# A greasy groove ringed with charge: designing a binder for YqgF

How does a small protein hold on to a surface that is oily in the middle and charged at the edges? That is the problem posed by this site on YqgF, a bacterial pre-16S rRNA-processing nuclease. Leucines and isoleucines ask for greasy partners, while the lysines, an arginine and an aspartate around them ask for charge or hydrogen bonds. A binder must satisfy both at once.

Target, YqgF: MTTEKRRWILAIDPGRAKVGYAQVYDDFSHGEMGVAELTGLSSVLKKFCKNTEDPPFAIVVGSGTASNIICKLFKNMDTGISIKFQNEKNTTLMARERYFEENPPKGLFKLIPRGLLSPGEAIDGYAAWIIGEKYMKELSKA
Starting binder, 63 residues: MKLSEEELEMALETMYRLIQLRERGEIDVDLDSMSSDELTRFLLEVYRRVRRNGGAAIAALLQ

Backbone model:
Amino acid sequence: MTTEKRRWILAIDPGRAKVGYAQVYDDFSHGEMGVAELTGLSSVLKKFCKNTEDPPFAIVVGSGTASNIICKLFKNMDTGISIKFQNEKNTTLMARERYFEENPPKGLFKLIPRGLLSPGEAIDGYAAWIIGEKYMKELSKA
Amino acid sequence: MKLSEEELEMALETMYRLIQLRERGEIDVDLDSMSSDELTRFLLEVYRRVRRNGGAAIAALLQ
Repeated sequence: MTTEKRRWILAIDPGRAKVGYAQVYDDFSHGEMGVAELTGLSSVLKKFCKNTEDPPFAIVVGSGTASNIICKLFKNMDTGISIKFQNEKNTTLMARERYFEENPPKGLFKLIPRGLLSPGEAIDGYAAWIIGEKYMKELSKA
Repeated sequence: MKLSEEELEMALETMYRLIQLRERGEIDVDLDSMSSDELTRFLLEVYRRVRRNGGAAIAALLQ
């Protein structure tokens, strides 16, 4: 069977000081995922969108205070990649759940109810994954 | 208009600084109604003015 590479998008979750990012594939799995400083966002775009044999077919920006501004700035970049907006609510709750599924509490922290534990800054990468997943699920239903 | 990677970083830095000041009630700026070109020029101009005058009084620079 001849197959093409899985298509993917670069999902962006713009936080207040940090930006979550994730490669999200059309089977809803994630590739590279992480958190960058605001000033590192251009490096994230360069890494995934420039001088690559496997670029994303879209950059998907999640809802947030800065999202419309970021989309407008990205439109003035010469990437050749579509910029899309994904309105997604409750990503924080879902991101916490996925974080703890992949990173279960250890030692005495197992005794603390999960609602009282803090996943820290890593949650932003998981939020970006959820944003991309929703975009891909909506695209597959069209 | 085409935005370099360096200019993107400058614009993003300025954007987040303006948003923080607005949330604190220190300035009143509408960043959402501008076109992409207007917004880009505005953010870069604010960045340049802050560099020339220091970062202490962005509110005065927006008047």

On the target, L38, L41, A66, I69, I70 and L73 form the greasy part; R16, K46, K50, K72, N76 and D78 are among its polar neighbors. The binder lays its first helix along the greasy part, and its N-terminal loop and second helix meet the stretch from K72 to D78. Every structure and every binding outcome described here is a computed estimate, which only experiment could confirm.

## The middle of the first helix

What if the binder's tyrosine at 16 becomes an arginine while a nearby isoleucine changes shape? The mutations are Y16R and I19L. Y16 packs against the target's R16, L38 and A66; I19 only grazes T65, A66 and I69. This mutant is more likely to bind, by the model, and both mutations enter the working design. The new arginine keeps only L38, but L19 now packs on A66 and I69. That firmer greasy contact may be what helps, though the two changes are not separated.

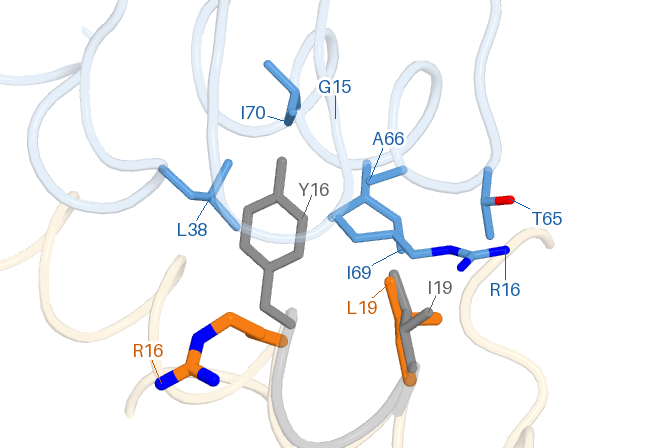
Y16R and I19L beside the target's L38, A66 and I69, with the old side chain in gray, the new one in orange and the target's residues in blue. The close-ups each come from a single predicted structure, whose polar contacts are dashed; the text counts only contacts that most of the models share.

Can the same helix trade a charge for grease at one position and grease for a charge at another? E9L removes a glutamate that hydrogen-bonds to the target's S42; M15E replaces a methionine packed among L38, A66, I69 and I70. The mutant is predicted to bind far more weakly, and the working design stands. The model finds no placement worth trusting, so new contacts cannot be read. A likely reason is the negative charge that M15E brings to a greasy pocket, but E9L may share the blame.

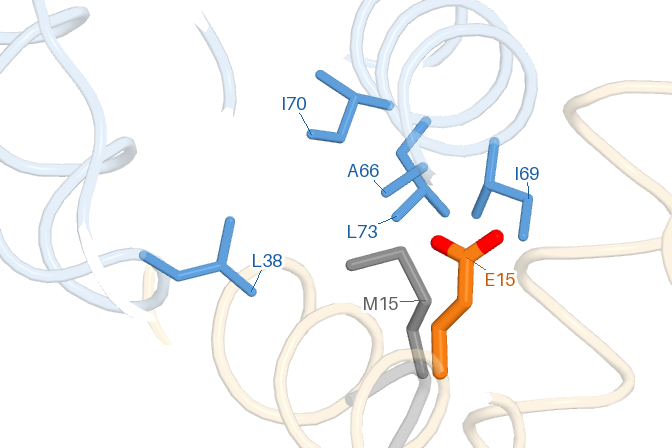
M15E, laid onto the earlier design's pose, near the target's L38, A66, I69 and I70.

## The second helix and the N-terminal loop

How much does the second helix depend on its leucines? L39 packs on the target's I69 and K72, and L43 on L73. The mutations are L39D and L43M. By the model, this mutant is much less likely to bind, and neither change is kept. Its pose is too uncertain to interpret. Aspartate is charged and would sit poorly against I69, even with K72 close by; L43M, a greasy-for-greasy swap, cannot be judged separately.

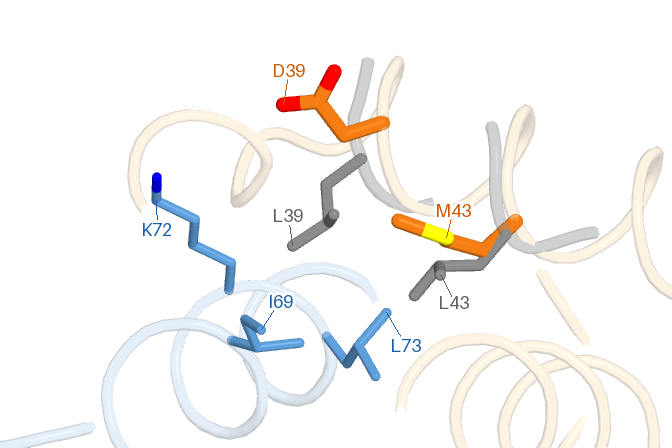
L39D and L43M, laid onto the earlier design's pose, near the target's I69, K72 and L73.

Now four changes together: M1S, L3K, E13Q and T40G. What is at stake? M1 grazes the target's N76 and E13 grazes T39. L3 packs on L73, N76 and M77 and shares a backbone-to-backbone hydrogen bond with N76, while T40 hydrogen-bonds to N76. The result is a far poorer predicted binder, so the working design is unchanged. With no reliable pose, the reason is a guess: L3K puts a charge where a greasy side chain met L73 and M77.

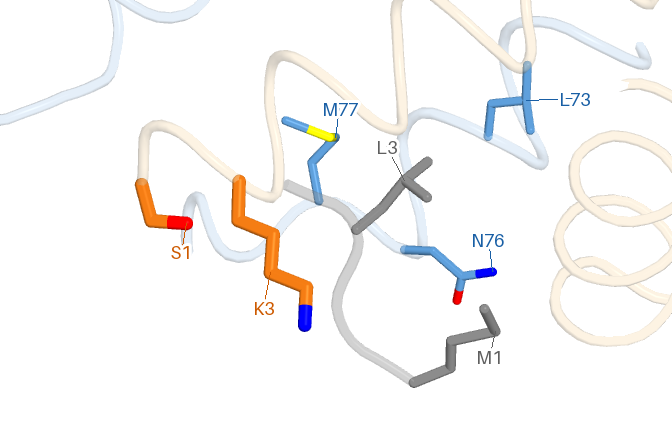
L3K and M1S, laid onto the earlier design's pose, near the target's L73, N76 and M77.

What does a proline do in the middle of the first helix? L12P arrives with E9R, L19Y and D37E. L12 packs on the target's L38, T39, L41 and L73; L19 on A66 and I69; E9 and D37 hydrogen-bond to S42 and N76. Predicted binding falls sharply, and nothing carries forward. The model cannot settle on a pose. Proline tends to disrupt a helix, which may be enough, but three other contacts change too.

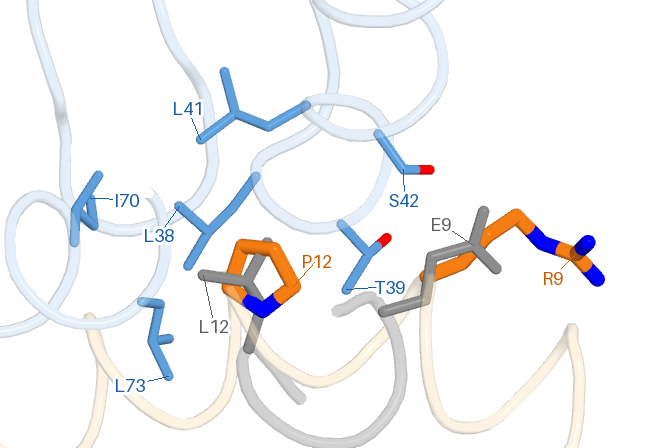
L12P and E9R, laid onto the earlier design's pose, near the target's L38, T39, L41, S42 and L73.

Would gentler changes at some of these places be tolerated? The set is M1H, E13T, L19V and T40F, at positions whose contacts we have just met. This mutant, too, is predicted to bind far more weakly, and the working design remains. Here the pose is readable. H1 and T13 still graze N76 and T39, but V19 merely brushes T65, and F40 brushes L73 and N76 without the hydrogen bond. Elsewhere E9 lets go of S42 and L12 of L38, while E5 gains a salt bridge with K46 and L39 gains L73. Valine is smaller than leucine, which may explain the contact lost at 19.

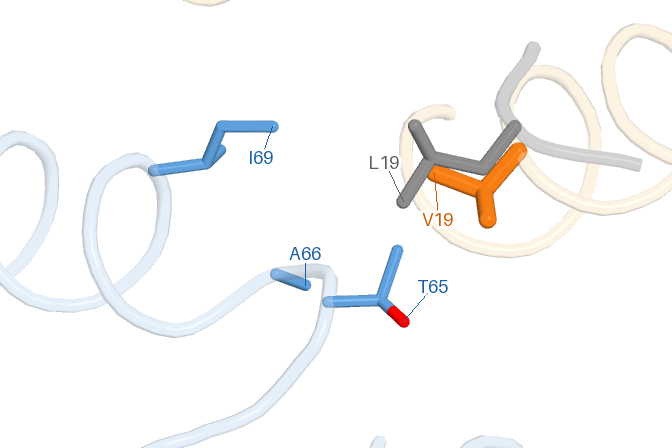
L19V near the target's T65, A66 and I69.

Does the loop need its lysine? K2 packs on the target's D78 and forms a salt bridge with it; M1 grazes N76. The mutations are M1I and K2F. The model expects this mutant to bind about as well as the working design, which is kept as it was. I1 still grazes N76, and F2 packs on M77 and D78. Greasy contact with M77 may make up for the lost charge pairing.

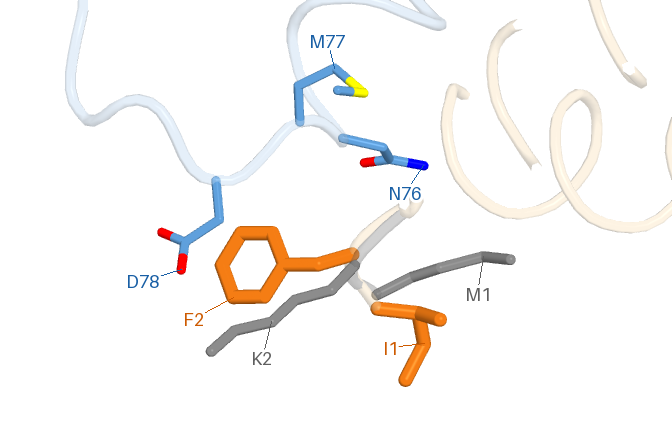
K2F and M1I near the target's N76, M77 and D78.

What about histidine at both ends of this region? K2H replaces the partner of the target's D78, and L39H the leucine on I69 and K72. The mutant is a much poorer predicted binder; neither mutation stays. The whole pose shifts: H2 has no steady contact and H39 packs on T65. L8 picks up K72 and N76, and L12 picks up I69, but L3 loses L73 and N76, including its backbone hydrogen bond. Histidine is more polar than leucine, a probable handicap beside I69.

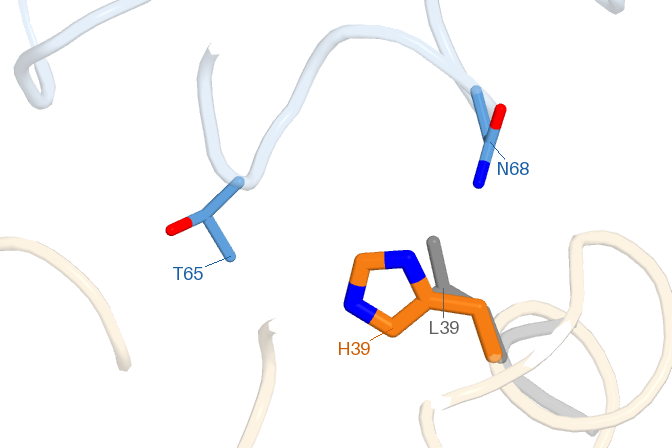
L39H near the target's T65 and N68, with the old binder laid onto the new pose.

## Along the first helix and back

Can a lysine stand in for a leucine at the center of the first helix? L12K comes with E9Q, L19S and T40F. The old L12 rests on the target's L38, T39, L41 and L73, L19 covers A66 and I69, and E9 and T40 hydrogen-bond to S42 and N76. By the model, binding is much less likely, and the working design holds. No dependable pose emerges. A positive charge amid those leucines is a plausible cause, though not an isolated one.

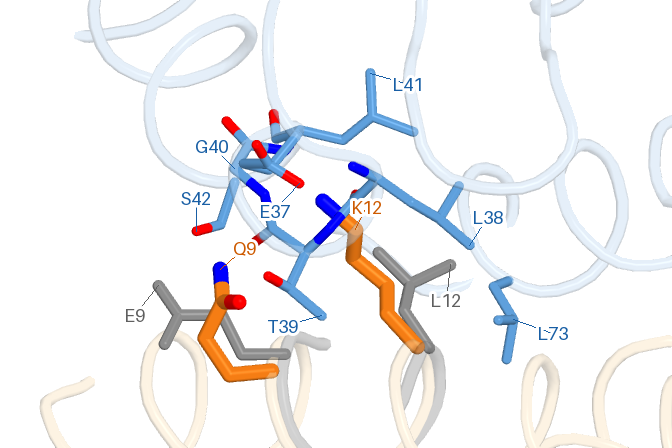
L12K and E9Q, laid onto the earlier design's pose, near the target's L38, T39, L41, S42 and L73.

Suppose the changes at 9 and 31 are both to greasy residues: E9I and L31V. E9 packs on and hydrogen-bonds to the target's S42; L31 packs on I69. Predicted binding drops by a large margin, and both are set aside. Yet I9 still packs on S42, V31 still packs on I69, and E5 gains a salt bridge with K46. Isoleucine's side chain cannot hydrogen-bond to S42, but that alone hardly explains so large a fall.

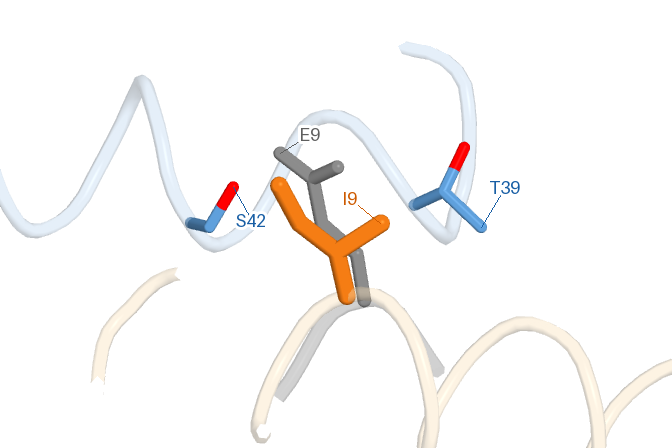
E9I near the target's T39 and S42.

If aspartate and histidine have been tried at 39, what of uncharged glutamine? L39Q is paired with E13D; L39 packs on the target's I69 and K72, and E13 grazes T39. The mutant is predicted to bind far more weakly, leaving the working design in place. Its pose is not dependable. E13D keeps its charge, so suspicion leans toward glutamine's polarity against I69, without proof.

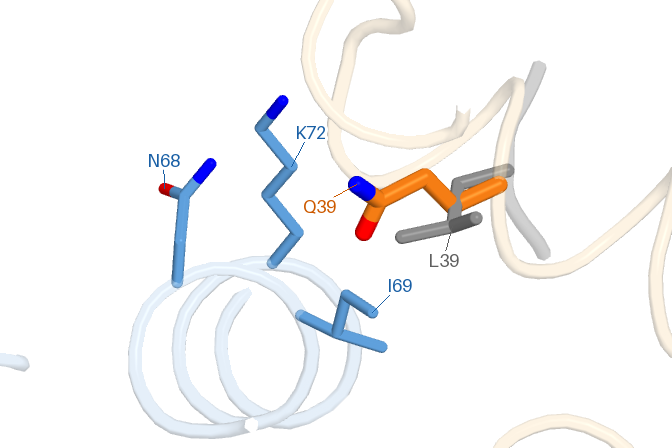
L39Q, laid onto the earlier design's pose, near the target's N68, I69 and K72.

What if a greasy residue in the loop stays greasy but changes shape? L3I touches the position that packs on the target's L73, N76 and M77; L21A trims a leucine with no steady target contact. This mutant is a better predicted binder, and both mutations join the working design. I3 keeps its backbone hydrogen bond with N76 and its packing on N76 and M77, but leaves L73. T40 now packs on L73, and E5 trades K46 for M77. These modest shifts do not clearly explain the gain.

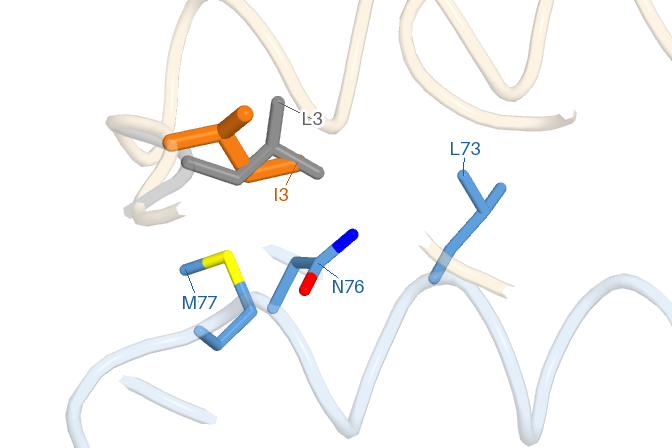
L3I near the target's L73, N76 and M77.

## The start of the second helix and the outer edge

How much room is there where the second helix begins? S36W and D37Q come with S4L and E9Y. S36 packs on the target's K72, and its backbone hydrogen-bonds to N76; D37 also hydrogen-bonds to N76. S4 grazes M77, and E9 now only grazes T39 and S42. The mutant is much less likely to bind, by the model, and is not adopted. Its pose cannot be trusted. Tryptophan is far larger than serine and may not fit, but the other three changes cloud the verdict.

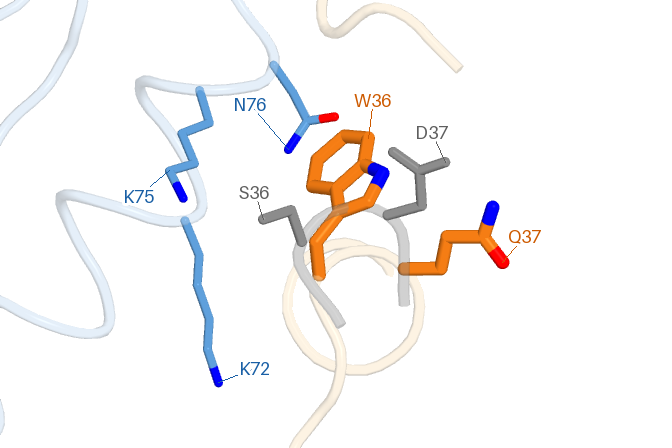
S36W and D37Q near the target's K72, K75 and N76.

Can polar residues be exchanged for other polar ones? Consider E5D, E13K, R16H and D32N. E5 forms a salt bridge with the target's K50 and packs on M77; E13 grazes T39; the binder's R16 packs on L38; D32 hydrogen-bonds to N68 and, through its backbone, to K72. Predicted binding is essentially level, so the working design is retained. D5 keeps the salt bridge, N32 keeps both bonds, and K13 packs on T39. H16 leaves L38 for A17 and hydrogen-bonds to the backbone of the target's R16. L12 loses T39, and T40 loses L73. Gains and losses may simply offset each other.

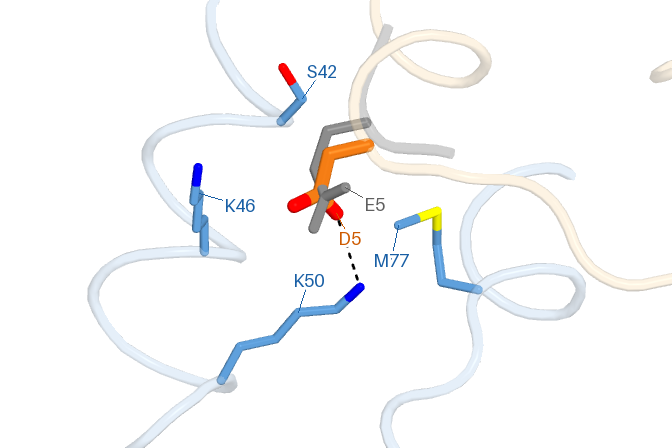
E5D near the target's S42, K46, K50 and M77.

Could a new charge at 4 pay for changes elsewhere? S4E joins E23M, L31A and D37E. S4 grazes the target's M77, E23 forms a salt bridge with R16, L31 packs on I69, and D37 hydrogen-bonds to N76. The outcome is a poorer predicted binder, and none of the four is kept. E4 does form a salt bridge with K50, and A31 still packs on I69 while its backbone bonds to K72. But M23 only packs on R16, E37 just grazes N76, and M1 loses N76. The lost polar pairings may outweigh the new one.

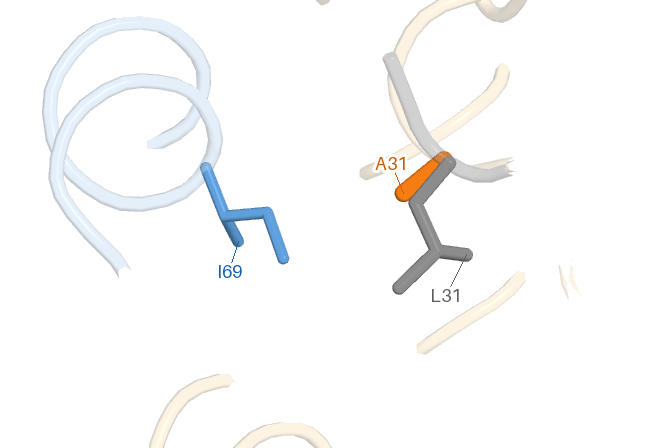
L31A near the target's I69.

Would glutamine, polar but longer, serve at 36 and 40? The mutations are S36Q and T40Q. S36 packs on the target's K72 and reaches N76 through its backbone; T40 packs on L73 and hydrogen-bonds to N76. The model predicts far weaker binding, and the working design stays. The pose moves, and neither glutamine keeps a steady contact. M1 loses N76, and E5 loses both K50 and M77. Glutamine is bulkier than serine or threonine, which may be the trouble.

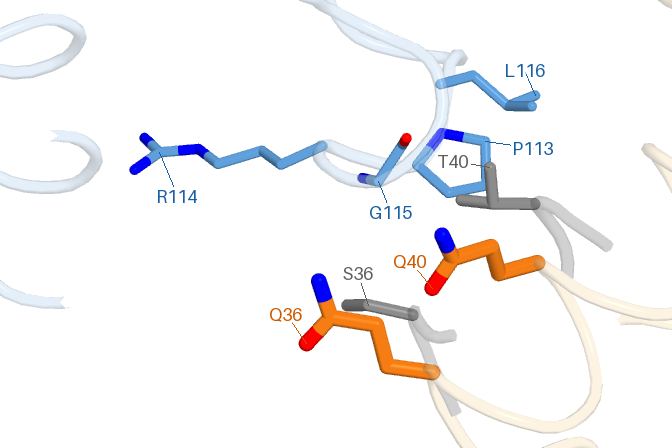
S36Q and T40Q near the target's P113, R114, G115 and L116, with the old binder laid onto the new pose.

And if the changes lie away from the target? V46T and L61V alter residues with no steady target contact. The mutant comes out about even in predicted binding, and neither mutation is carried forward. Both positions still touch nothing, though M1 loses its hold on N76. With no direct contact at stake, little change is unsurprising.

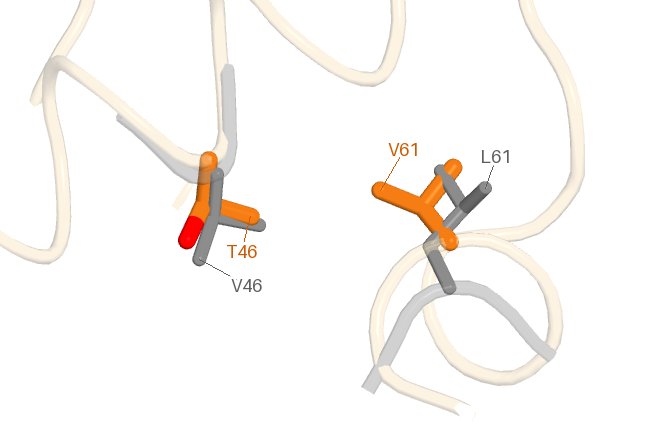
V46T and L61V, with no target residue close enough to be drawn.

What if the second helix becomes smaller at two contact points? S36A and L39V come with S4N and E13K. S36 packs on the target's K72 with its backbone bonded to N76, L39 packs on I69 and K72, S4 grazes M77, and E13 grazes T39. This mutant is predicted to bind more tightly, and all four mutations enter the working design. A36 keeps both contacts, V39 keeps K72 but not I69, N4 still grazes M77, and K13 packs on T39; M1 loses N76. Since the backbone bonds to N76, serine's hydroxyl may be dispensable, but no single change earns the credit.

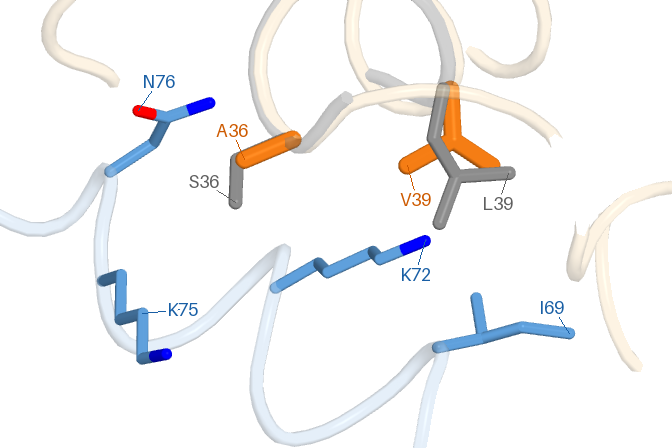
S36A and L39V near the target's I69, K72, K75 and N76.

This last working design is the best overall, and by the model it is far more likely to bind than the starting one.

Best design: MKINEEELEMALKTMRRLLQARERGEIDVDLDSMSADEVTRFLLEVYRRVRRNGGAAIAALLQ

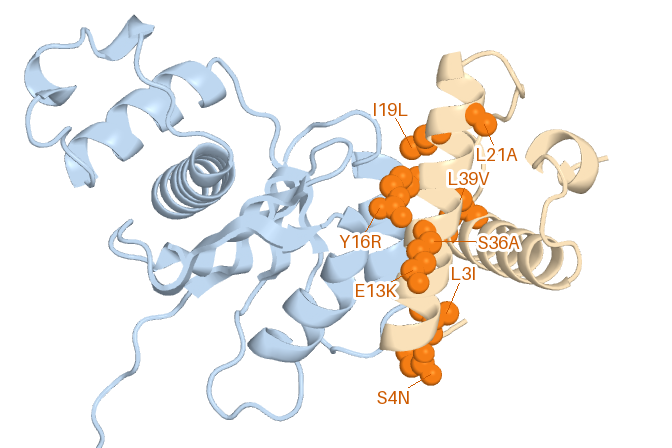
The whole final complex, with the target in pale blue, the binder in pale orange and the side chains that differ from the start as orange spheres.

## What this target wants from a binder

The predictions favor a greasy ridge along the first helix: L8, A11, L12, M15 and L19, facing the target's L38, A66, I69, I70 and L73. Charge at 12 or 15 appears only in mutants with much weaker predicted binding, always in company. At 19, leucine is favored; valine, serine and tyrosine all appear in poor sets.

Position 3 favors a greasy side chain, with isoleucine in the best design. Position 39 also looks greasy: valine is acceptable, while aspartate, histidine and glutamine all accompany large predicted losses. Position 36 favors something small, as alanine fits the best design and tryptophan and glutamine do not. Threonine at 40 is worth keeping, since glycine, phenylalanine and glutamine each coincide with steep falls.

Around the rim, the predictions favor an acid at 5 for K50, E23 for the target's R16, and D37 for N76. Position 2 is more forgiving, taking lysine or phenylalanine. Glutamate at 9 is best left alone, although its contact with S42 fades in later designs and no mutant tests it by itself. The safest reading is to match grease with grease, keep the second helix slim where it meets K72 and N76, and treat any lesson drawn from combined mutations as provisional.